# Mutations at the interface of a minibinder with a fungal rhodanese domain

The target is a rhodanese domain-containing protein from *Batrachochytrium dendrobatidis*, modelled with this sequence: MSFLYAEQNELVCLLKDSSMKPGQDYMVIDVRSDDFAGGHIPGAKNIPSHQFLENLPLQVAQLKHIPKLYFHCALSQVRGPKCATRYMDALTACGEGSMQSVKVLRGGFGAWQENHKNDSDLTVDYDEKVWQLF

The starting design is a helical minibinder of 88 residues: MTLAEAIFIEVLADVYNKVKQGKLKTDEEIRDRILKDLVFQIIDAVDLAVMQYGLNKEEQKEYFNMLKREADALFEKHFEEFVRKANQ

Folding the sequences together gives this model.
């Protein structure tokens, strides 16, 4: 089973909607390790990809009740997609028949910060020095 | 941007932050960590390709080698400048 990509605006709309609660109506799963420093999306849960993958049944148990999940890493090319794919396979193996939406944020935090670094509703703890390496 | 370039950038961003946190101190530690983490992310990329496209063992080896060759070339090209920036 393959994930879909989400464009940034889908998540922007959720973050700007005060009736939508992270952890209840949607959740951002940020699978970065130490590259999490330098900024993140508000309300994101940081679970480094190796930790996420160590116990997929636990991840399913903790996350399956949330209608919309958005995985990402720095550029969303490897770690985010792998975690999303493995989560969806584990969800299917549990026999849940979930209607859960599982997407990968296109471009990761790297693309996100280019557009949203100055909006405190969309980015917290931003450190430009981290991103000037690229 | 190629996939190997994306892997390289993600590894450098992570290692940069490890250096700033005091987890890596010498050029040798930084070099060894970059090379190790490149291999780990390449393995993850091959695993993802298997899940998406069903690569056989020979195709997996060829894909790993292709990504590793490009990542090593990027490492050789950029390592010295990266270390200078990370140690500022």
């Amino acid at each position: 089973m393959s994930f879909l990509y989400a464009e940034q605006n889908e998540l922007v709309c959720l973050l700007k909607d005060s009736s939508m609660k992270p952890g209840q109506d949607y959740m951002v799963i940020d699978v970065r390790s130490d590259d999490f420093a330098g900024g993140h999306i508000p309300g994101a849960k940081n679970i480094p990809s190796h930790q996420f993958l160590e116990n997929l049944p636990l991840q399913v148990a903790q996350l399956k009740h949330i209608p919309k999940l958005y995985f990402h890493c720095a550029l969303s090319q490897v770690r985010g997609p792998k975690c999303a794919t493995r989560y969806m396979d584990a969800l299917t193996a549990c026999g849940e028949g979930s209607m859960q939406s599982v997407k990968v944020l296109r471009g990761g935090f790297g693309a996100w910060q280019e557009n949203h670094k100055n909006d405190s509703d969309l980015t917290v703890d931003y450190d430009e020095k981290v991103w000037q390496l690229f | 941007m190629t996939l190997a370039e994306a892997i390289f950038i993600e590894v450098l961003a992570d290692v940069y932050n490890k250096v700033k946190q005091g987890k890596l101190k010498t050029d040798e530690e930084i070099r060894d960590r970059i090379l190790k983490d490149l291999v780990f992310q390449i393995i993850d990329a091959v695993d993802l390709a298997v899940m998406q496209y069903g690569l056989n063992k020979e195709e997996q080896k060829e894909y790993f080698n292709m990504l590793k060759r490009e990542a090593d070339a990027l490492f050789e090209k950029h390592f010295e400048e990266f270390v200078r920036k990370a140690n500022q």

The binder's first helix lies across the target's Ala74 to Val78 loop, its acidic pair Asp34 and Asp35, and a hydrophobic patch formed by Val130, Leu133 and Phe134. The second helix meets a basic target helix carrying Arg79, Pro81, Lys82, Thr85 and Arg86.

All structures and effects on binding described here come from computational prediction, and none is measured. Each design is made from and compared with the reference, the best design up to that point.

## Isoleucine in place of Glu10

Binder Glu10, in the first helix, lies against target Ala74 and Leu75, hydrogen-bonds to the Leu75 backbone and forms a salt bridge with Arg79. Isoleucine here is predicted to be severely damaging, and no reliable complex emerges. A hydrocarbon side chain can make neither polar interaction, which probably explains the loss.

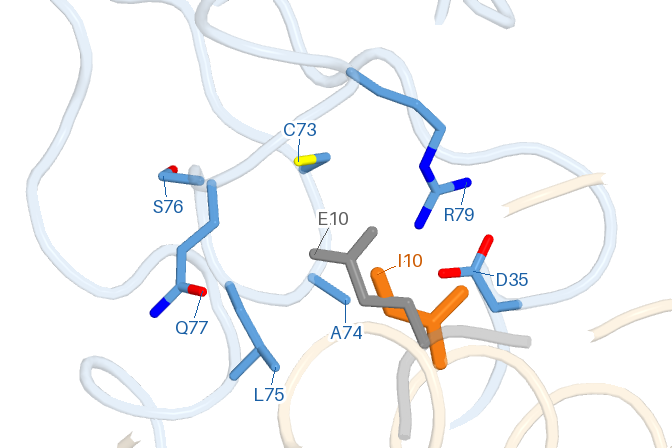
Isoleucine (orange) in place of Glu10 (gray), with target residues including Ala74, Leu75 and Arg79 in blue. The close-ups each come from a single predicted structure, whose polar contacts are dashed; the text follows the consensus of the predictions, so the two can differ.

## Phenylalanine in place of Leu48

In the binder's second helix, Leu48 rests on target Pro81. The mutation to phenylalanine is predicted to be highly damaging. The binder can no longer be placed with confidence, perhaps because the rigid ring does not fit between the helices.

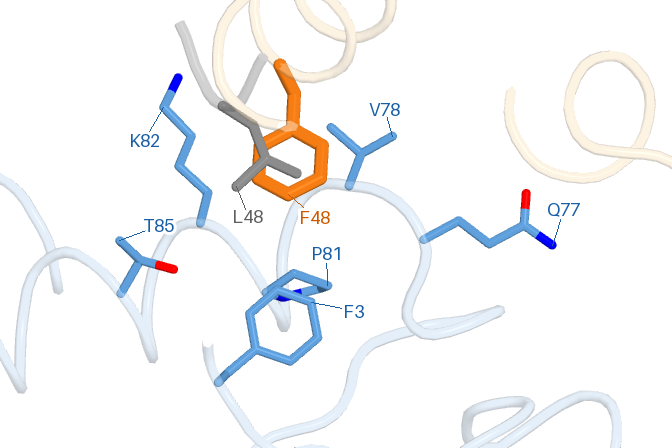
Phenylalanine in place of Leu48, near target Val78, Pro81 and Lys82.

## Glutamate in place of Asp44 and tyrosine in place of Met51

Binder Asp44 forms a salt bridge with target Lys82, while Met51, further along the second helix, touches target Thr85 and Arg86. Together, the mutations are predicted to be strongly damaging. Glu44 keeps the bridge, and Tyr51 retains Thr85 while exchanging Arg86 for a hydrogen bond to target Asp89. These contacts do not explain so large a loss, and neither mutation can be blamed separately.

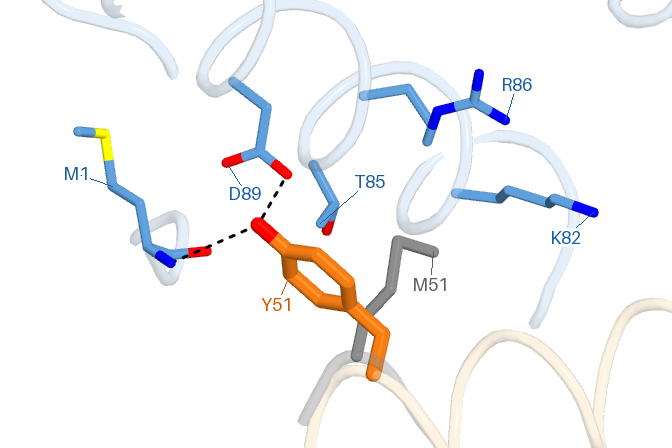
Tyrosine in place of Met51, with target Thr85, Arg86 and Asp89.

## Leucine in place of Tyr16

Tyr16 of the binder's first helix covers target Val130 and Leu133. Leucine is predicted to be very damaging. It reaches only Leu133, suggesting that the aromatic ring is needed to span the patch.

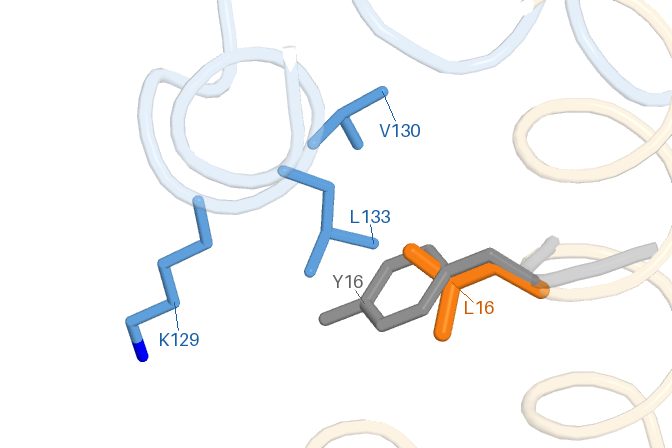
Leucine in place of Tyr16, beside target Lys129, Val130 and Leu133.

## Leucine in place of Asp14

Binder Asp14 hydrogen-bonds to the backbone of target Asp34 and Asp35, close to their like charges. The prediction for leucine is severely damaging. It touches both aspartates but cannot make the hydrogen bonds, which apparently outweigh any repulsion. Binder Asn17 also loses contact with target Ala37, and binder Lys23 its salt bridge to Asp34.

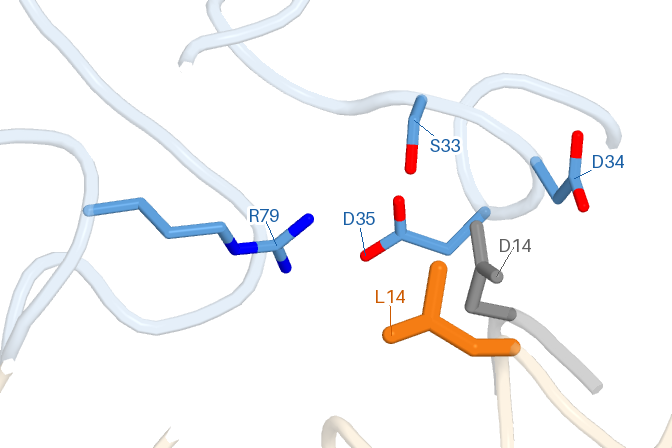
Leucine in place of Asp14, with target Ser33, Asp34 and Asp35.

## Phenylalanine in place of Gln21 and glutamate in place of Ile43

Gln21, late in the binder's first helix, only grazes target Asp34 and Ala37, and Ile43 in the second makes no lasting target contact. The pair is predicted to be advantageous, and this design becomes the reference. Phe21 settles against Asp34 and Ala37, although binder Asn17 no longer packs against the latter, and Glu43 still has no stable partner on the target. Added packing by the ring is a plausible cause, but the two mutations are not tested apart.

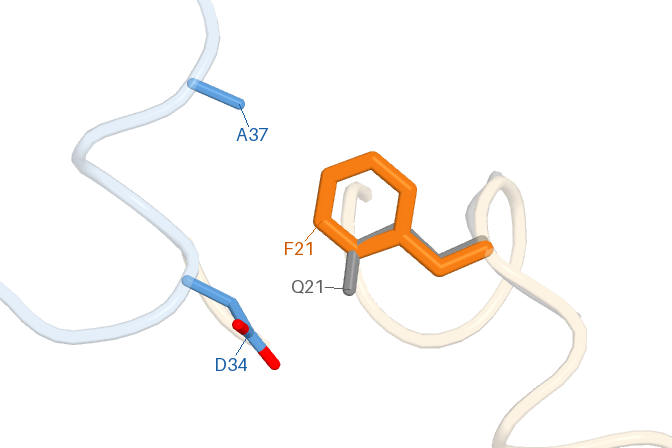
Phenylalanine in place of Gln21, beside target Asp34 and Ala37.

## Leucine in place of Ile7 and isoleucine in place of Leu48

Binder Ile7 and Leu48 contact target Val78 and Pro81, respectively. Exchanging these isomers is predicted to be highly damaging. Leu7 stays on Val78, while Ile48 leaves Pro81 for Val78, which binder Asp44 now also touches. Binder Gln41 and Ala45 lose their packing, and Asp47 its salt bridge to target Lys82. Altered branching at either position may reseat the second helix.

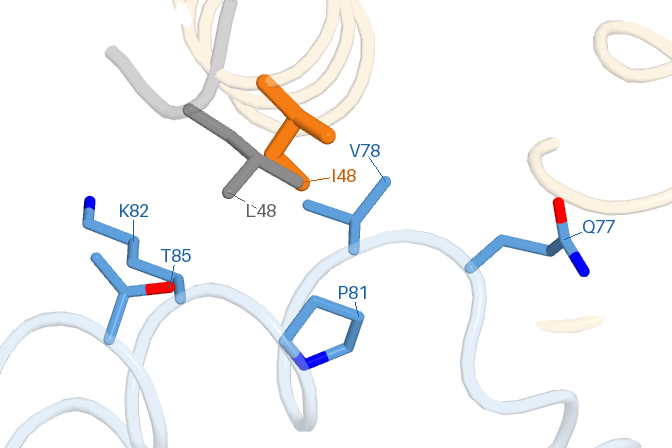
Isoleucine in place of Leu48, with target Val78, Pro81 and Lys82.

## Valine in place of Glu10 and phenylalanine in place of Met51

Binder Glu10 engages target Ala74, Leu75 and Arg79, and binder Met51 lies on Thr85 and Arg86. This combination is predicted to be severely damaging, leaving no dependable binding mode. The result resembles that of isoleucine at position 10, though Phe51 may also contribute.

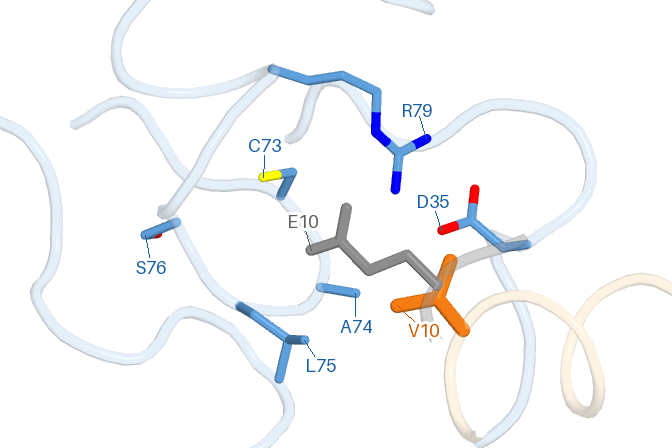
Valine in place of Glu10, near target Ala74, Leu75 and Arg79.

## Methionine in place of Leu48

Here an unbranched side chain replaces the binder leucine that sits on target Pro81. The mutation is predicted to be damaging. Met48 touches both Pro81 and Lys82, but binder Ala45 loses target Val78 and binder Met51 loses Arg86. The longer chain seems to fit at its neighbours' expense.

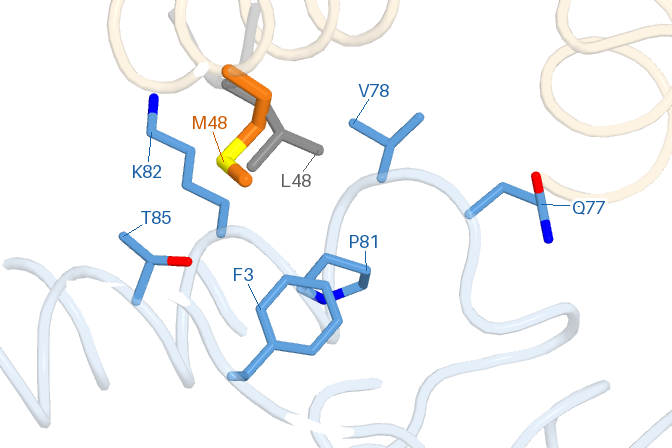
Methionine in place of Leu48, with target Val78, Pro81 and Lys82.

## Tyrosine in place of Asn17

In the reference, binder Asn17 touches target Asp34 and hydrogen-bonds to the backbone of Asp34 and Ala37. Tyrosine is predicted to be advantageous and is carried into the new reference. It spreads over target Asp34, Asp35, Ala37, Gly38 and Val130 and hydrogen-bonds to Asp127. Binder Phe82, in the third helix, gains contact with target Leu133, while Asp14 packs less closely against the acidic pair. The benefit probably comes from the ring joining two neighbouring target surfaces.

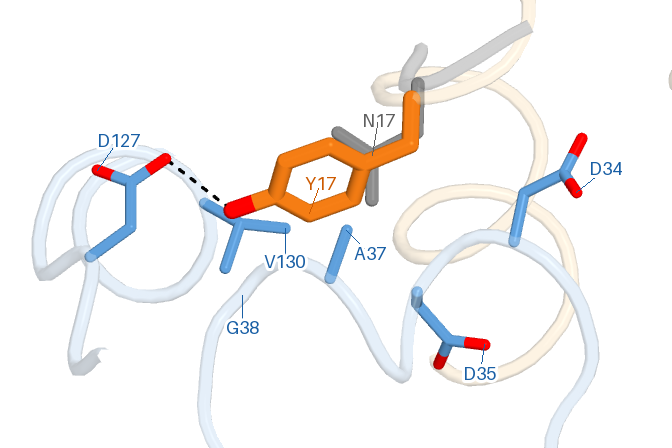
Tyrosine in place of Asn17, among target Asp34, Ala37, Gly38, Asp127 and Val130.

## Arginine in place of Glu10

Binder Glu10 now contacts target Cys73, Ala74 and Leu75 and keeps its hydrogen bond to the Leu75 backbone. Reversing its charge is predicted to be severely damaging, and the complex cannot be modelled reliably. Like isoleucine and valine, arginine offers no side-chain acceptor for a backbone amide, and it may also be repelled by target Arg79.

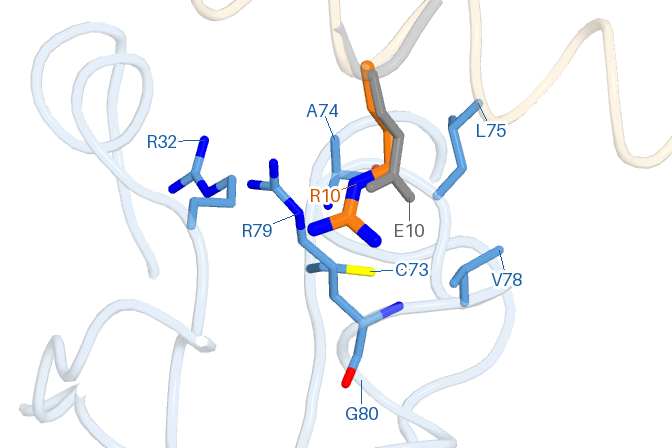
Arginine in place of Glu10, laid onto the earlier design's pose, with target Cys73, Leu75 and Arg79.

## Phenylalanine in place of Tyr17

This mutation removes the hydroxyl through which binder Tyr17 bonds to target Asp127. It is predicted to be tolerated, with essentially no change, and the reference keeps tyrosine. Phe17 touches the same target residues, Asp127 included, so the ring appears to matter more than the hydrogen bond.

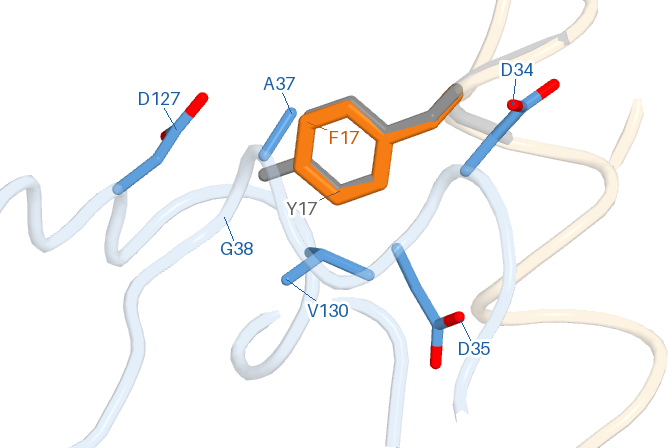
Phenylalanine in place of Tyr17, with target Asp35, Gly38, Asp127 and Val130.

## Aspartate in place of Tyr16 and methionine in place of Asp44

Binder Tyr16 spans target Val130 and Leu133, and binder Asp44 pairs with Lys82. Changing both is predicted to be strongly damaging. Asp16 retains only Leu133, and Met44 leaves Lys82 for target Val78 and Arg79. Lost hydrophobic cover, the lost salt bridge or both could be responsible.

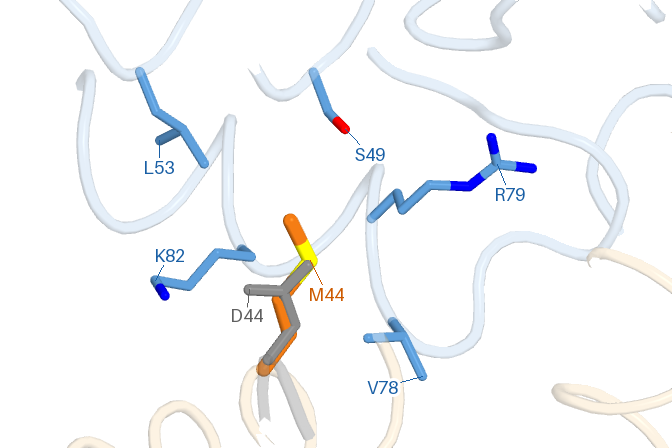
Methionine in place of Asp44, near target Val78, Arg79 and Lys82.

## Isoleucine in place of Phe21 and asparagine in place of Asp47

Binder Phe21 lies on target Asp34 and Ala37, while binder Asp47 supplies a second salt bridge to Lys82. The two mutations are predicted to be damaging. Ile21 reaches only Asp34, and neutral Asn47 scarcely meets Lys82. Either loss might account for the result.

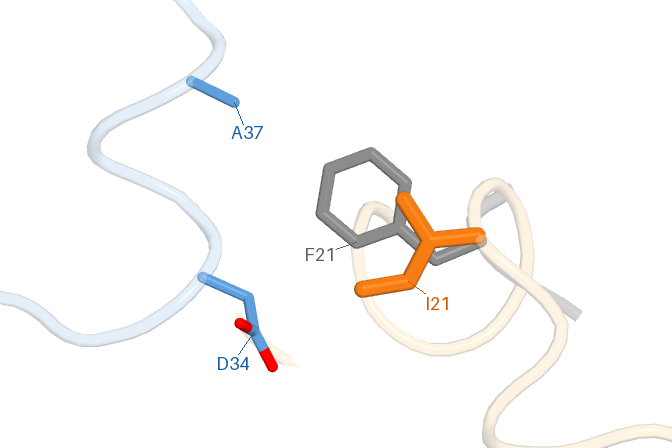
Isoleucine in place of Phe21, beside target Asp34 and Ala37.

## Arginine in place of Lys18

Lys18, in the binder's first helix, forms a salt bridge with target Asp34. Arginine is predicted to be tolerated but neutral, so the reference is unchanged. The bridge persists, suggesting that either positive side chain serves.

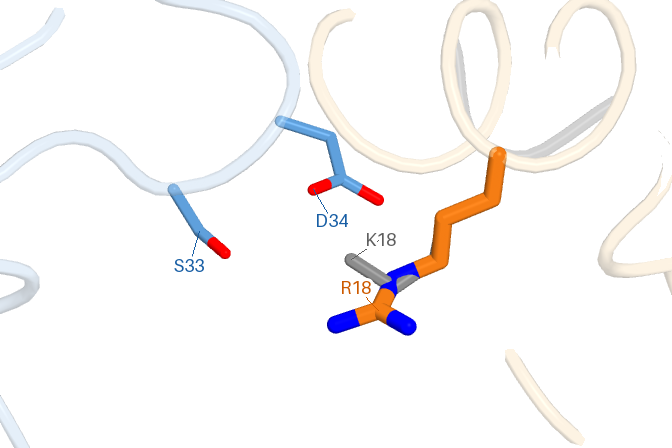
Arginine in place of Lys18, with target Ser33 and Asp34.

## Arginine in place of Lys18 and threonine in place of Leu48

Binder Lys18 pairs with target Asp34, and binder Leu48 meets Pro81. Mutating both is predicted to be damaging. Arg18 keeps the salt bridge, whereas Thr48 loses Pro81 and only brushes target Lys82 and Thr85. Since arginine alone is neutral, the smaller, more polar threonine is the likely cause.

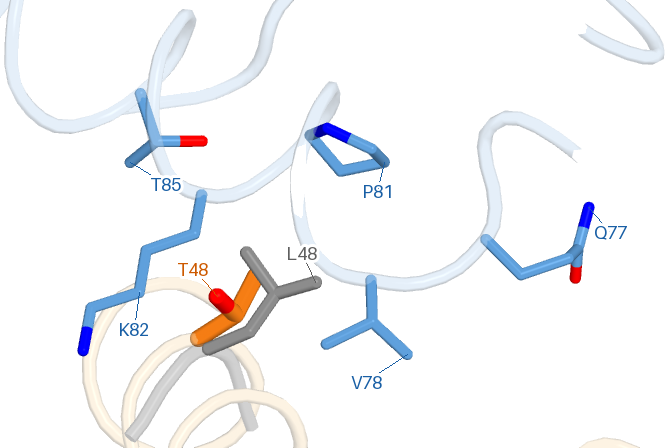
Threonine in place of Leu48, near target Pro81, Lys82 and Thr85.

## The final design and the target's preferences

The best design carries tyrosine in place of Asn17, phenylalanine in place of Gln21 and glutamate in place of Ile43. Together they are predicted to be highly advantageous relative to the start, and the interface is modelled with confidence.

Its sequence is: MTLAEAIFIEVLADVYYKVKFGKLKTDEEIRDRILKDLVFQIEDAVDLAVMQYGLNKEEQKEYFNMLKREADALFEKHFEEFVRKANQ

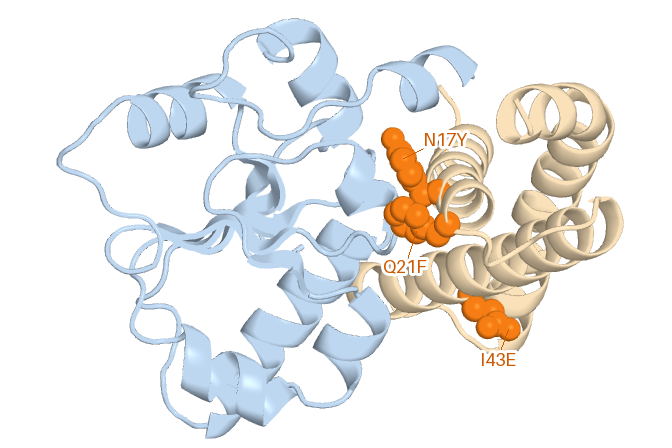
The final complex, with the target pale blue, the binder pale orange and the side chains that differ from the start as orange spheres.

On the binder's first helix, the predictions favor carboxylates that hydrogen-bond to the target backbone: Glu10 at Leu75, and Asp14 at Asp34 and Asp35 despite their charge. They also favor aromatic rings, with Tyr16 across target Val130 and Leu133, tyrosine or phenylalanine at position 17 and, less certainly, Phe21 over target Ala37. Position 18 accepts lysine or arginine opposite Asp34.

On the second helix, they favor leucine at position 48 against target Pro81. Asp44 and Asp47 around target Lys82, and Met51 on Thr85 and Arg86, also appear worth keeping, although that evidence comes from paired mutations. The predictions argue against hydrophobic or positive residues at position 10, leucine at 14, smaller side chains at 16, and changes of size or branching at 48.